# Designing an antibody Fv against a DUF4351 domain-containing protein

Target, from Poribacteria bacterium (possibly one domain of the protein; residues unprefixed): MRESKFYQRQMEKAARETTLKNTLTVLNRKFPAEAVNALTSEMQNIDDLQRLEQLLIAAAEARNLDTFTQMLHESEPVGRQQAAN

Starting Fv (heavy chain H:, light chain L:, each numbered sequentially): VH: DVQLQESGPSLVKPSQTLSLTCSVTGDSITRNSWSWIRKFPGNRLEYMGYVNYRGRIRYNPSLKSRISITRDTSKNQYYLDLNSVTTEDTATYYCANGGLAYWGQGTLVTVSA VL: DIVLTQSPATLSVTPGNSVSLSCRASQSVSKLLHWYQQKSHESPRLLIKYTTFRLSGIPSRFRGRGRGTRFRLSINSVETEDFGMYFCQQIYRFPYTFGGGTKLEIK

Predicted structure:
């Protein structure tokens, strides 16, 4: 029981760290590193894996870094939004 | 490359709705975020709100339920509606992309009886 | 809302001299601060994003620095085309507020 909870926490931590790393990798390939570095500390404080995965998708989709920054600061997870036309 | 152009009335009466159009050329409106900003007499700038590339909207709380931002992807345009205007809404209104690198030339809207 | 206070309100300078413009935030905005120039009868022109990232076509005499609550825009060897209004903007927390501006004018 205690070992199973410990293993679960370690797997969740590893998943969050990997997803964050992948998000930063995408951002650094698309945008200047100096600008991406301005966002790193805020992103490191996100502990919801689903939110981090949605941010990875946003990093891939965004045409400029300011658009990604707006997504980072939105209050709702991407999967729950209603699209407007 | 990317160009934005505001259009709409230059004079609006108090209590009416101010309605502006931003026409975008050189980029698809679905590929970026789009903003409305206004500059009051005396050089004060106010960020009014945006629509993001997925169509999600955020409004400055100072404007509460008076503001509406919408878009029409088939016309490559987005819009500002500001309800119940007063003379304090007199300003130059700008549309701009989400990164604020591209701005329209601005349109002065005067609210006067 | 995050309040940005720019100082001085007006800065008089002889061309060739250097200046530094101040922007102070009411709370930390990390490095999420932009600088704009606006000349009379023109739209704002974005100079620097994210405190230090100068946009393409902006002369290297413009430099930004800062973090948290204190930011500066430096202009080395001011040229006559540099006179006008300068605004800072934070993009850390919506609404993305602007400072009140600094007017740079010829001495």
């Amino acid at each position: 029981m205690r070992e199973s909870k410990f293993y679960q926490r370690q797997m969740e931590k590893a998943a969050r760290e990997t997803t964050l790393k992948n998000t930063l990798t995408v951002l650094n390939r698309k945008f200047p590193a100096e600008a991406v570095n301005a966002l790193t500390s805020e992103m490191q404080n996100i502990d919801d894996l689903q939110r981090l995965e949605q941010l990875l998708i946003a990093a891939a989709e965004a045409r400029n870094l300011d658009t990604f920054t707006q997504m980072l600061h939105e209050s709702e997870p991407v999967g729950r939004q209603q699209a407007a036309n | 490359d990317v160009q934005l152009q505001e259009s709409g009335p230059s004079l609006v009466k108090p209590s009416q709705t101010l309605s502006l159009t931003c026409s975008v050329t050189g980029d698809s409106i679905t590929r970026n975020s789009w903003s409305w900003i206004r500059k009051f007499p005396g050089n004060r700038l106010e960020y009014m709100g945006y629509v993001n590339y997925r169509g999600r909207i955020r409004y400055n709380p100072s404007l509460k339920s008076r503001i509406s931002i919408t878009r029409d992807t088939s016309k490559n345009q987005y819009y500002l509606d500001l309800n119940s205007v007063t003379t304090e809404d007199t300003a130059t209104y700008y549309c701009a992309n989400g990164g604020l690198a591209y701005w329209g030339q601005g349109t002065l809207v005067t609210v006067s009886a | 809302d995050i309040v940005l206070t720019q100082s001085p309100a007006t800065l008089s300078v002889t061309p060739g001299n250097s200046v530094s413009l101040s922007c102070r935030a009411s709370q930390s905005v990390s490095k999420l601060l932009h600088w704009y120039q606006q000349k009379s009868h023109e739209s704002p022109r974005l100079l620097i994003k994210y405190t230090t990232f100068r946009l393409s076509g902006i002369p290297s005499r413009f430099r930004g620095r800062g973090r948290g609550t204190r930011f500066r825009l430096s202009i080395n060897s001011v040229e006559t085309e540099d006179f006008g209004m300068y605004f800072c903007q934070q993009i850390y927390r919506f609404p993305y507020t602007f400072g009140g501006g600094t007017k740079l004018e010829i001495k």

Every structure and binding outcome described here is a computational prediction, not a measurement.

## H:Tyr53Leu and L:Lys49Ala

Problem: How does the starting design fare with leucine in place of H:Tyr53 and alanine in place of L:Lys49?

Solution: The variant scores far below it, so the start remains the working design. No reliable binding arrangement emerges. H:Tyr53, in CDR-H2, hydrogen-bonds to Glu61 and packs against Glu61, Thr67 and Met71, while framework L:Lys49 forms a salt bridge with Asp66. Neither replacement can make those polar bonds, and either loss could matter.

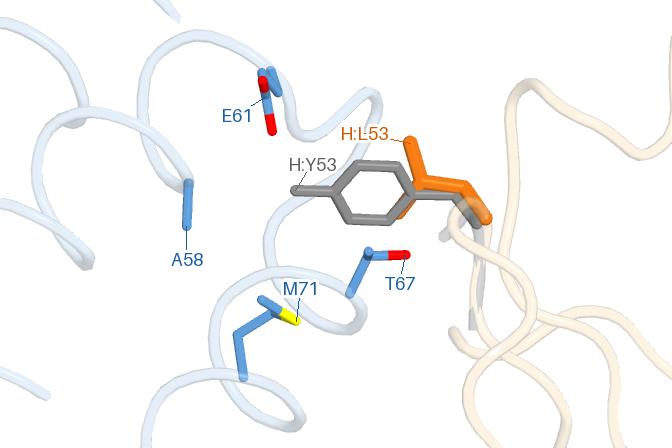
Leucine in place of H:Tyr53 near Glu61, Thr67 and Met71, with the old side chain gray, the new orange and target residues blue. Only one of the repeated predictions is pictured each time, with dashes for its possible hydrogen bonds; a bond that most other predictions lack is treated as absent in the text.

## H:Arg31Lys and H:Asn52Asp

Problem: What follows from lysine in place of H:Arg31 and aspartate in place of H:Asn52?

Solution: The pair is expected to reduce affinity sharply and is dropped. The complex cannot be modelled confidently. Lysine retains the positive charge that CDR-H1 holds near Arg63. In CDR-H2, aspartate replaces a hydrogen-bond donor to Glu74 with a negative charge, plausibly causing repulsion.

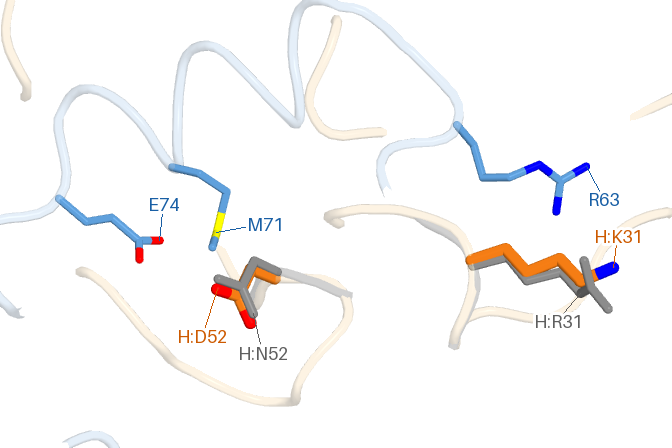
Lysine in place of H:Arg31 and aspartate in place of H:Asn52, with Arg63 and Glu74.

## H:Asp27Thr and H:Tyr50Phe

Problem: What about threonine in place of H:Asp27 and phenylalanine in place of H:Tyr50?

Solution: This variant is far inferior by the score and is discarded. Its placement is uncertain. H:Asp27 only grazes Arg63, whereas H:Tyr50 rests against Gln70 and hydrogen-bonds to Glu74. Losing the tyrosine hydroxyl is the likelier cause, though it is not tested alone.

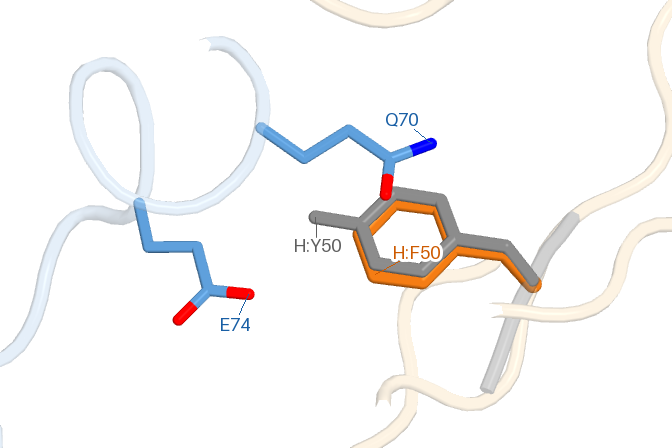
Phenylalanine in place of H:Tyr50, with Gln70 and Glu74.

## H:Ser33Thr and L:Ser30Gly

Problem: How do threonine in place of H:Ser33 and glycine in place of L:Ser30 compare?

Solution: The variant scores about level with the working design, which stays. Threonine keeps the hydrogen bond to Gln70, packs against it and adds a bond to Thr67. Glycine gives up faint contacts with Ala38 and Glu42, while L:Lys31 gains a salt bridge to Glu34. The added contacts bring no evident net benefit.

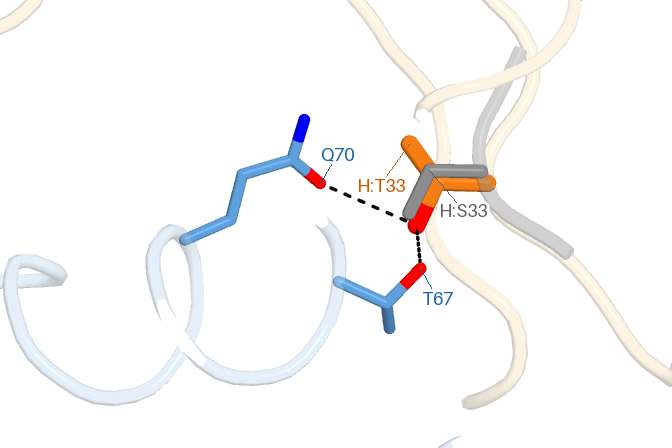
Threonine in place of H:Ser33, with Thr67 and Gln70.

## L:Ile91Met

Problem: What does methionine in place of L:Ile91 do in CDR-L3?

Solution: Predicted affinity is essentially unchanged, and isoleucine stays. The longer methionine packs against Asp66, which isoleucine only brushes. L:Lys31 gains its bridge to Glu34, but L:Leu32 loses contact with Leu39, perhaps offsetting the gains.

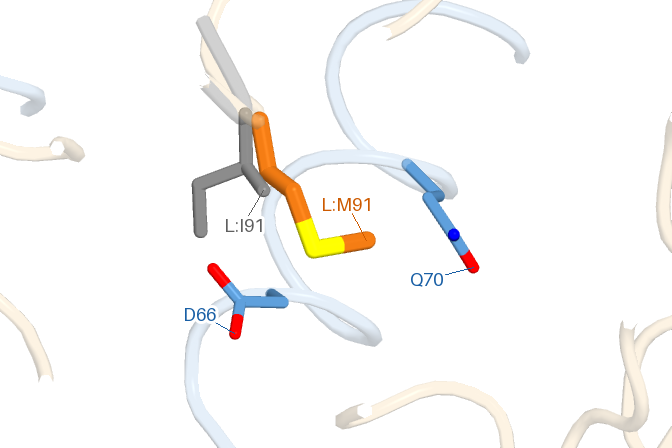
Methionine in place of L:Ile91, with Asp66 and Gln70.

## H:Asn32Asp and H:Tyr53Leu

Problem: What happens with aspartate in place of H:Asn32 and leucine in place of H:Tyr53?

Solution: The variant scores above the start and becomes the working design. Aspartate keeps the hydrogen bond to Asn64 and adds one to Thr67, as does neighbouring H:Ser33. Leucine loses the bond to Glu61 but still packs against Glu61, Thr67 and Met71. Credit cannot be divided, but leucine's acceptability here casts suspicion on the earlier alanine in place of L:Lys49.

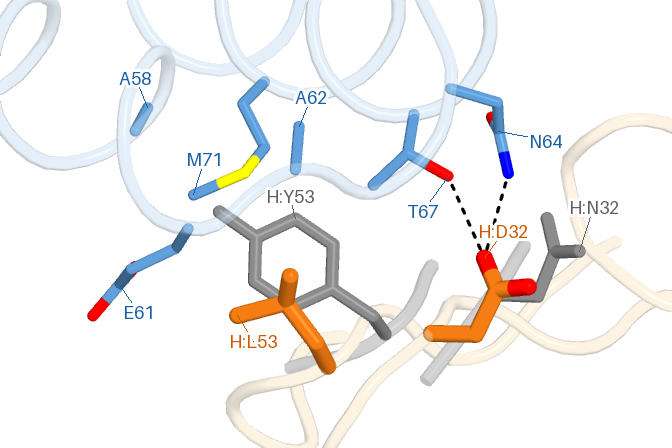
Aspartate in place of H:Asn32 and leucine in place of H:Tyr53, with Glu61, Asn64, Thr67 and Met71.

## H:Ser33Gly and H:Leu53Ile

Problem: Where do glycine in place of H:Ser33 and isoleucine in place of H:Leu53 lead?

Solution: They are expected to reduce affinity and are not kept. Glycine lacks the hydroxyl that bonds to Thr67 and Gln70. Isoleucine, branched nearer the backbone, retains Thr67 and Met71 but loses Glu61. A new bond from H:Arg58 to the His73 backbone apparently cannot compensate.

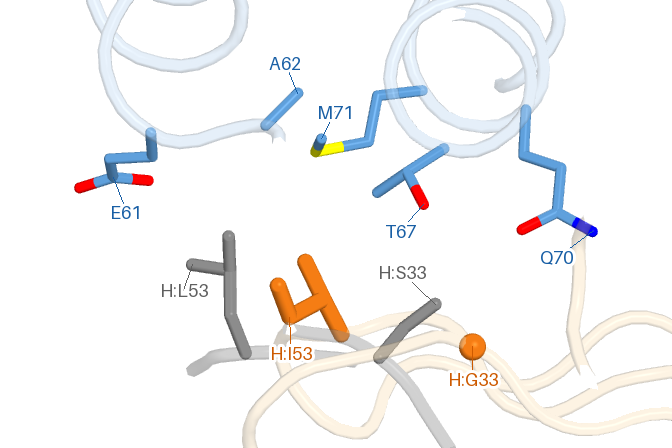
Glycine in place of H:Ser33 and isoleucine in place of H:Leu53, with Glu61, Thr67, Gln70 and Met71.

## L:Tyr50Arg

Problem: How does arginine in place of L:Tyr50 fare in CDR-L2?

Solution: It scores far below the working design and is rejected. No dependable complex is predicted. Tyrosine lies against Pro32, Ala35 and Leu65 while hydrogen-bonding to Asp66. Arginine could in principle pair with Asp66, but probably suits the nonpolar patch poorly.

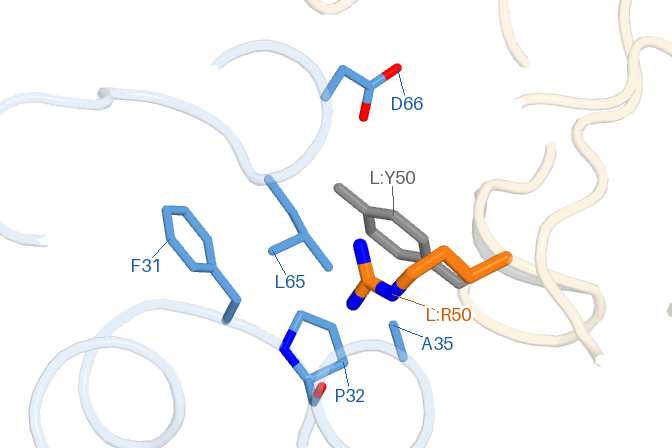
Arginine in place of L:Tyr50, with Pro32, Ala35, Leu65 and Asp66.

## H:Leu53Glu and L:Arg93Glu

Problem: What results from glutamate in place of both H:Leu53 and L:Arg93?

Solution: A large drop in affinity is predicted, and neither mutation is kept. The binding geometry is unresolved. Glutamate at H:53 would put negative charge beside Glu61 and nonpolar Met71, a likely mismatch. L:Arg93 only skims His73 here, but its charge reversal may also contribute.

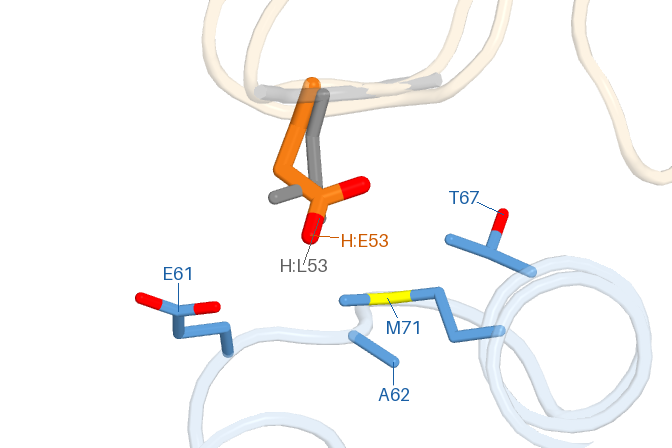
Glutamate in place of H:Leu53, with Glu61, Thr67 and Met71.

## L:Phe53Tyr and L:Tyr96Glu

Problem: What is the effect of tyrosine in place of L:Phe53 and glutamate in place of L:Tyr96?

Solution: The variant is superior by the score and becomes the working design. Either ring at L:53 packs against Pro32. Glutamate, in CDR-L3, preserves packing on Gln70 and adds a hydrogen bond to it, and framework H:Tyr47 also bonds to Gln70. Meanwhile H:Ser33 loses Gln70, and H:Asp32 and H:Leu53 lose Thr67. The new bonds to Gln70 may explain the gain, although neither mutation is isolated.

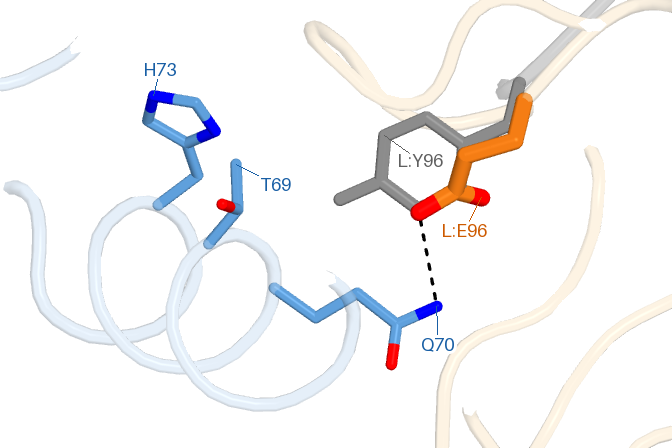
Glutamate in place of L:Tyr96, with Thr69, Gln70 and His73.

## H:Gly99Asn

Problem: What does asparagine in place of H:Gly99 do in CDR-H3?

Solution: The score hardly moves, so glycine stays. Asparagine turns faint contacts with Asn64 and Asp66 into packing, and H:Arg71 and H:Thr73 reach Ala83 and Asn85 in the target's tail. These contacts do not explain the flat result.

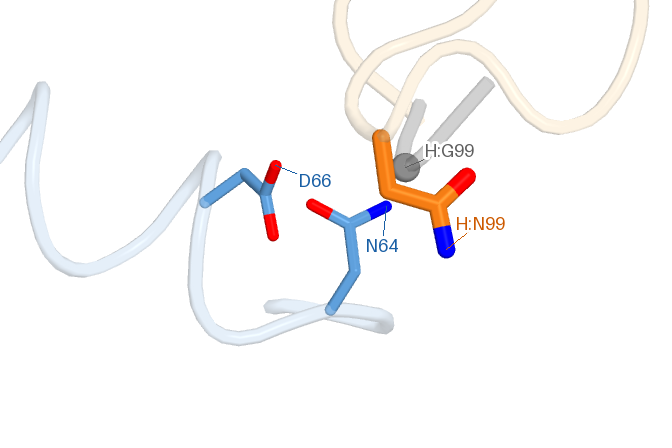
Asparagine in place of H:Gly99, with Asn64 and Asp66.

## H:Arg31Asn

Problem: How does asparagine in place of H:Arg31 compare?

Solution: The two designs are comparable by the score, and arginine stays. Both residues pack against Arg63 and hydrogen-bond to it through their backbone. Asparagine removes the like-charge pairing, so that repulsion seems to cost little.

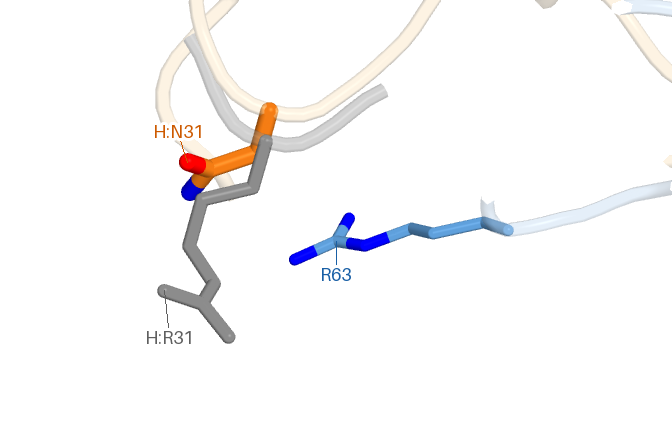
Asparagine in place of H:Arg31, with Arg63.

## H:Leu100Phe

Problem: What comes of phenylalanine in place of H:Leu100 in CDR-H3?

Solution: This mutation is expected to enhance affinity and joins the working design. Leucine makes no consistent target contact, whereas phenylalanine packs against Asp66. The larger ring probably fills space that leucine leaves open.

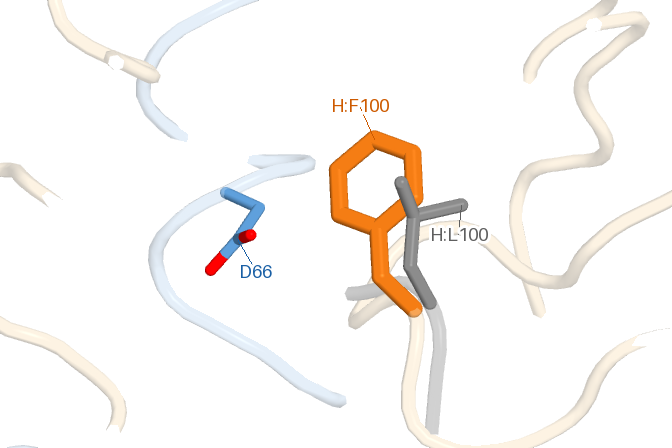
Phenylalanine in place of H:Leu100, with Asp66.

## H:Gly98Lys and L:Tyr53Phe

Problem: How do lysine in place of H:Gly98 and phenylalanine in place of L:Tyr53 fare?

Solution: The variant scores far below the working design and is set aside. Glycine sits lightly against Asn64, Asp66 and Thr67. Lysine packs against Asp66, Thr67 and Gln70 without forming a salt bridge, and H:Tyr47 loses its bond to Gln70. Phenylalanine still contacts Pro32, so crowding by lysine is the more plausible cause, though unproven.

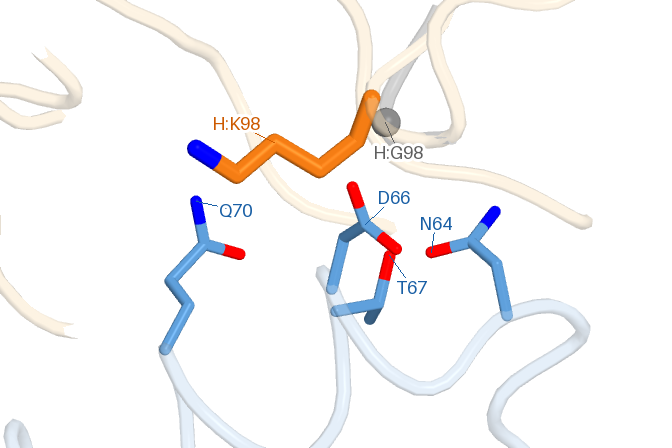
Lysine in place of H:Gly98, with Asn64, Asp66, Thr67 and Gln70.

## L:Lys31Arg and L:Arg93Ser

Problem: What happens with arginine in place of L:Lys31 and serine in place of L:Arg93?

Solution: The variant is inferior by the score and is not adopted. Arginine at L:31 keeps the salt bridge to Glu34 and adds packing. In the working design, L:Arg93 now bridges to Glu42 and both bonds to and packs against His73. Short serine retains only a faint touch on His73, which probably explains the decline.

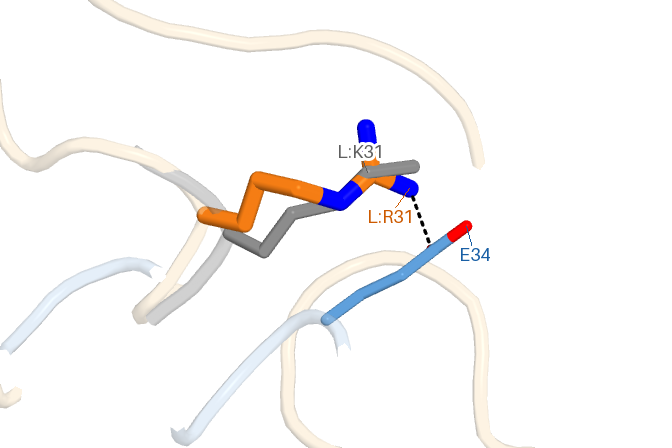
Arginine in place of L:Lys31, with Glu34.

## The resulting design

The best design carries H:Asp32, H:Leu53, H:Phe100, L:Tyr53 and L:Glu96. It scores far above the start, with a confidently predicted interface.

Its sequence: VH: DVQLQESGPSLVKPSQTLSLTCSVTGDSITRDSWSWIRKFPGNRLEYMGYVNLRGRIRYNPSLKSRISITRDTSKNQYYLDLNSVTTEDTATYYCANGGFAYWGQGTLVTVSA VL: DIVLTQSPATLSVTPGNSVSLSCRASQSVSKLLHWYQQKSHESPRLLIKYTTYRLSGIPSRFRGRGRGTRFRLSINSVETEDFGMYFCQQIYRFPETFGGGTKLEIK

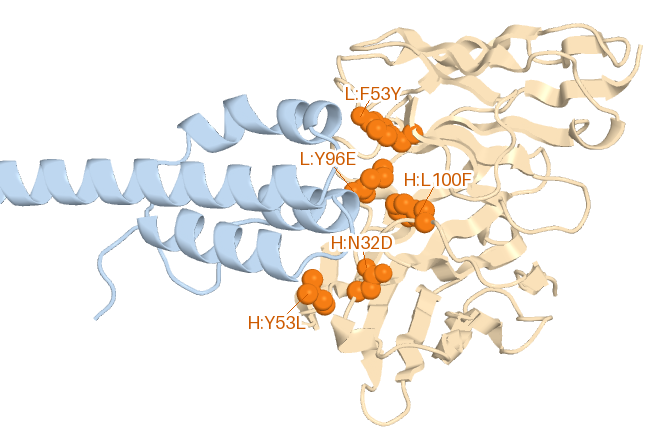
The whole final complex, with the target pale blue, the binder pale orange and side chains that differ from the start as orange spheres.

## What the target wants

The predictions favor a binder centred on the target's stretch from Glu61 to Glu74. Asp66 takes aromatic packing from H:Phe100 and hydrogen bonds from L:His34 and L:Tyr50, whose ring also covers Pro32, Ala35 and Leu65. Polar partners suit Asn64 (H:Asp32), Thr67 (H:Ser33), Gln70 (L:Glu96, H:Tyr47) and Glu74 (H:Tyr50, H:Asn52). Leucine at H:53 fits against Glu61 and Met71, while basic H:Arg54, L:Lys31 and L:Arg93 pair with Glu61, Glu34 and Glu42.

The predictions disfavor arginine at L:50. Less certainly, because these mutations come in pairs, they argue against acids at H:52 and H:53, lysine at H:98, and stripping the polar groups from H:33, H:50, L:49 or L:93. Extra contact alone, as at H:99 and L:91, need not improve predicted affinity.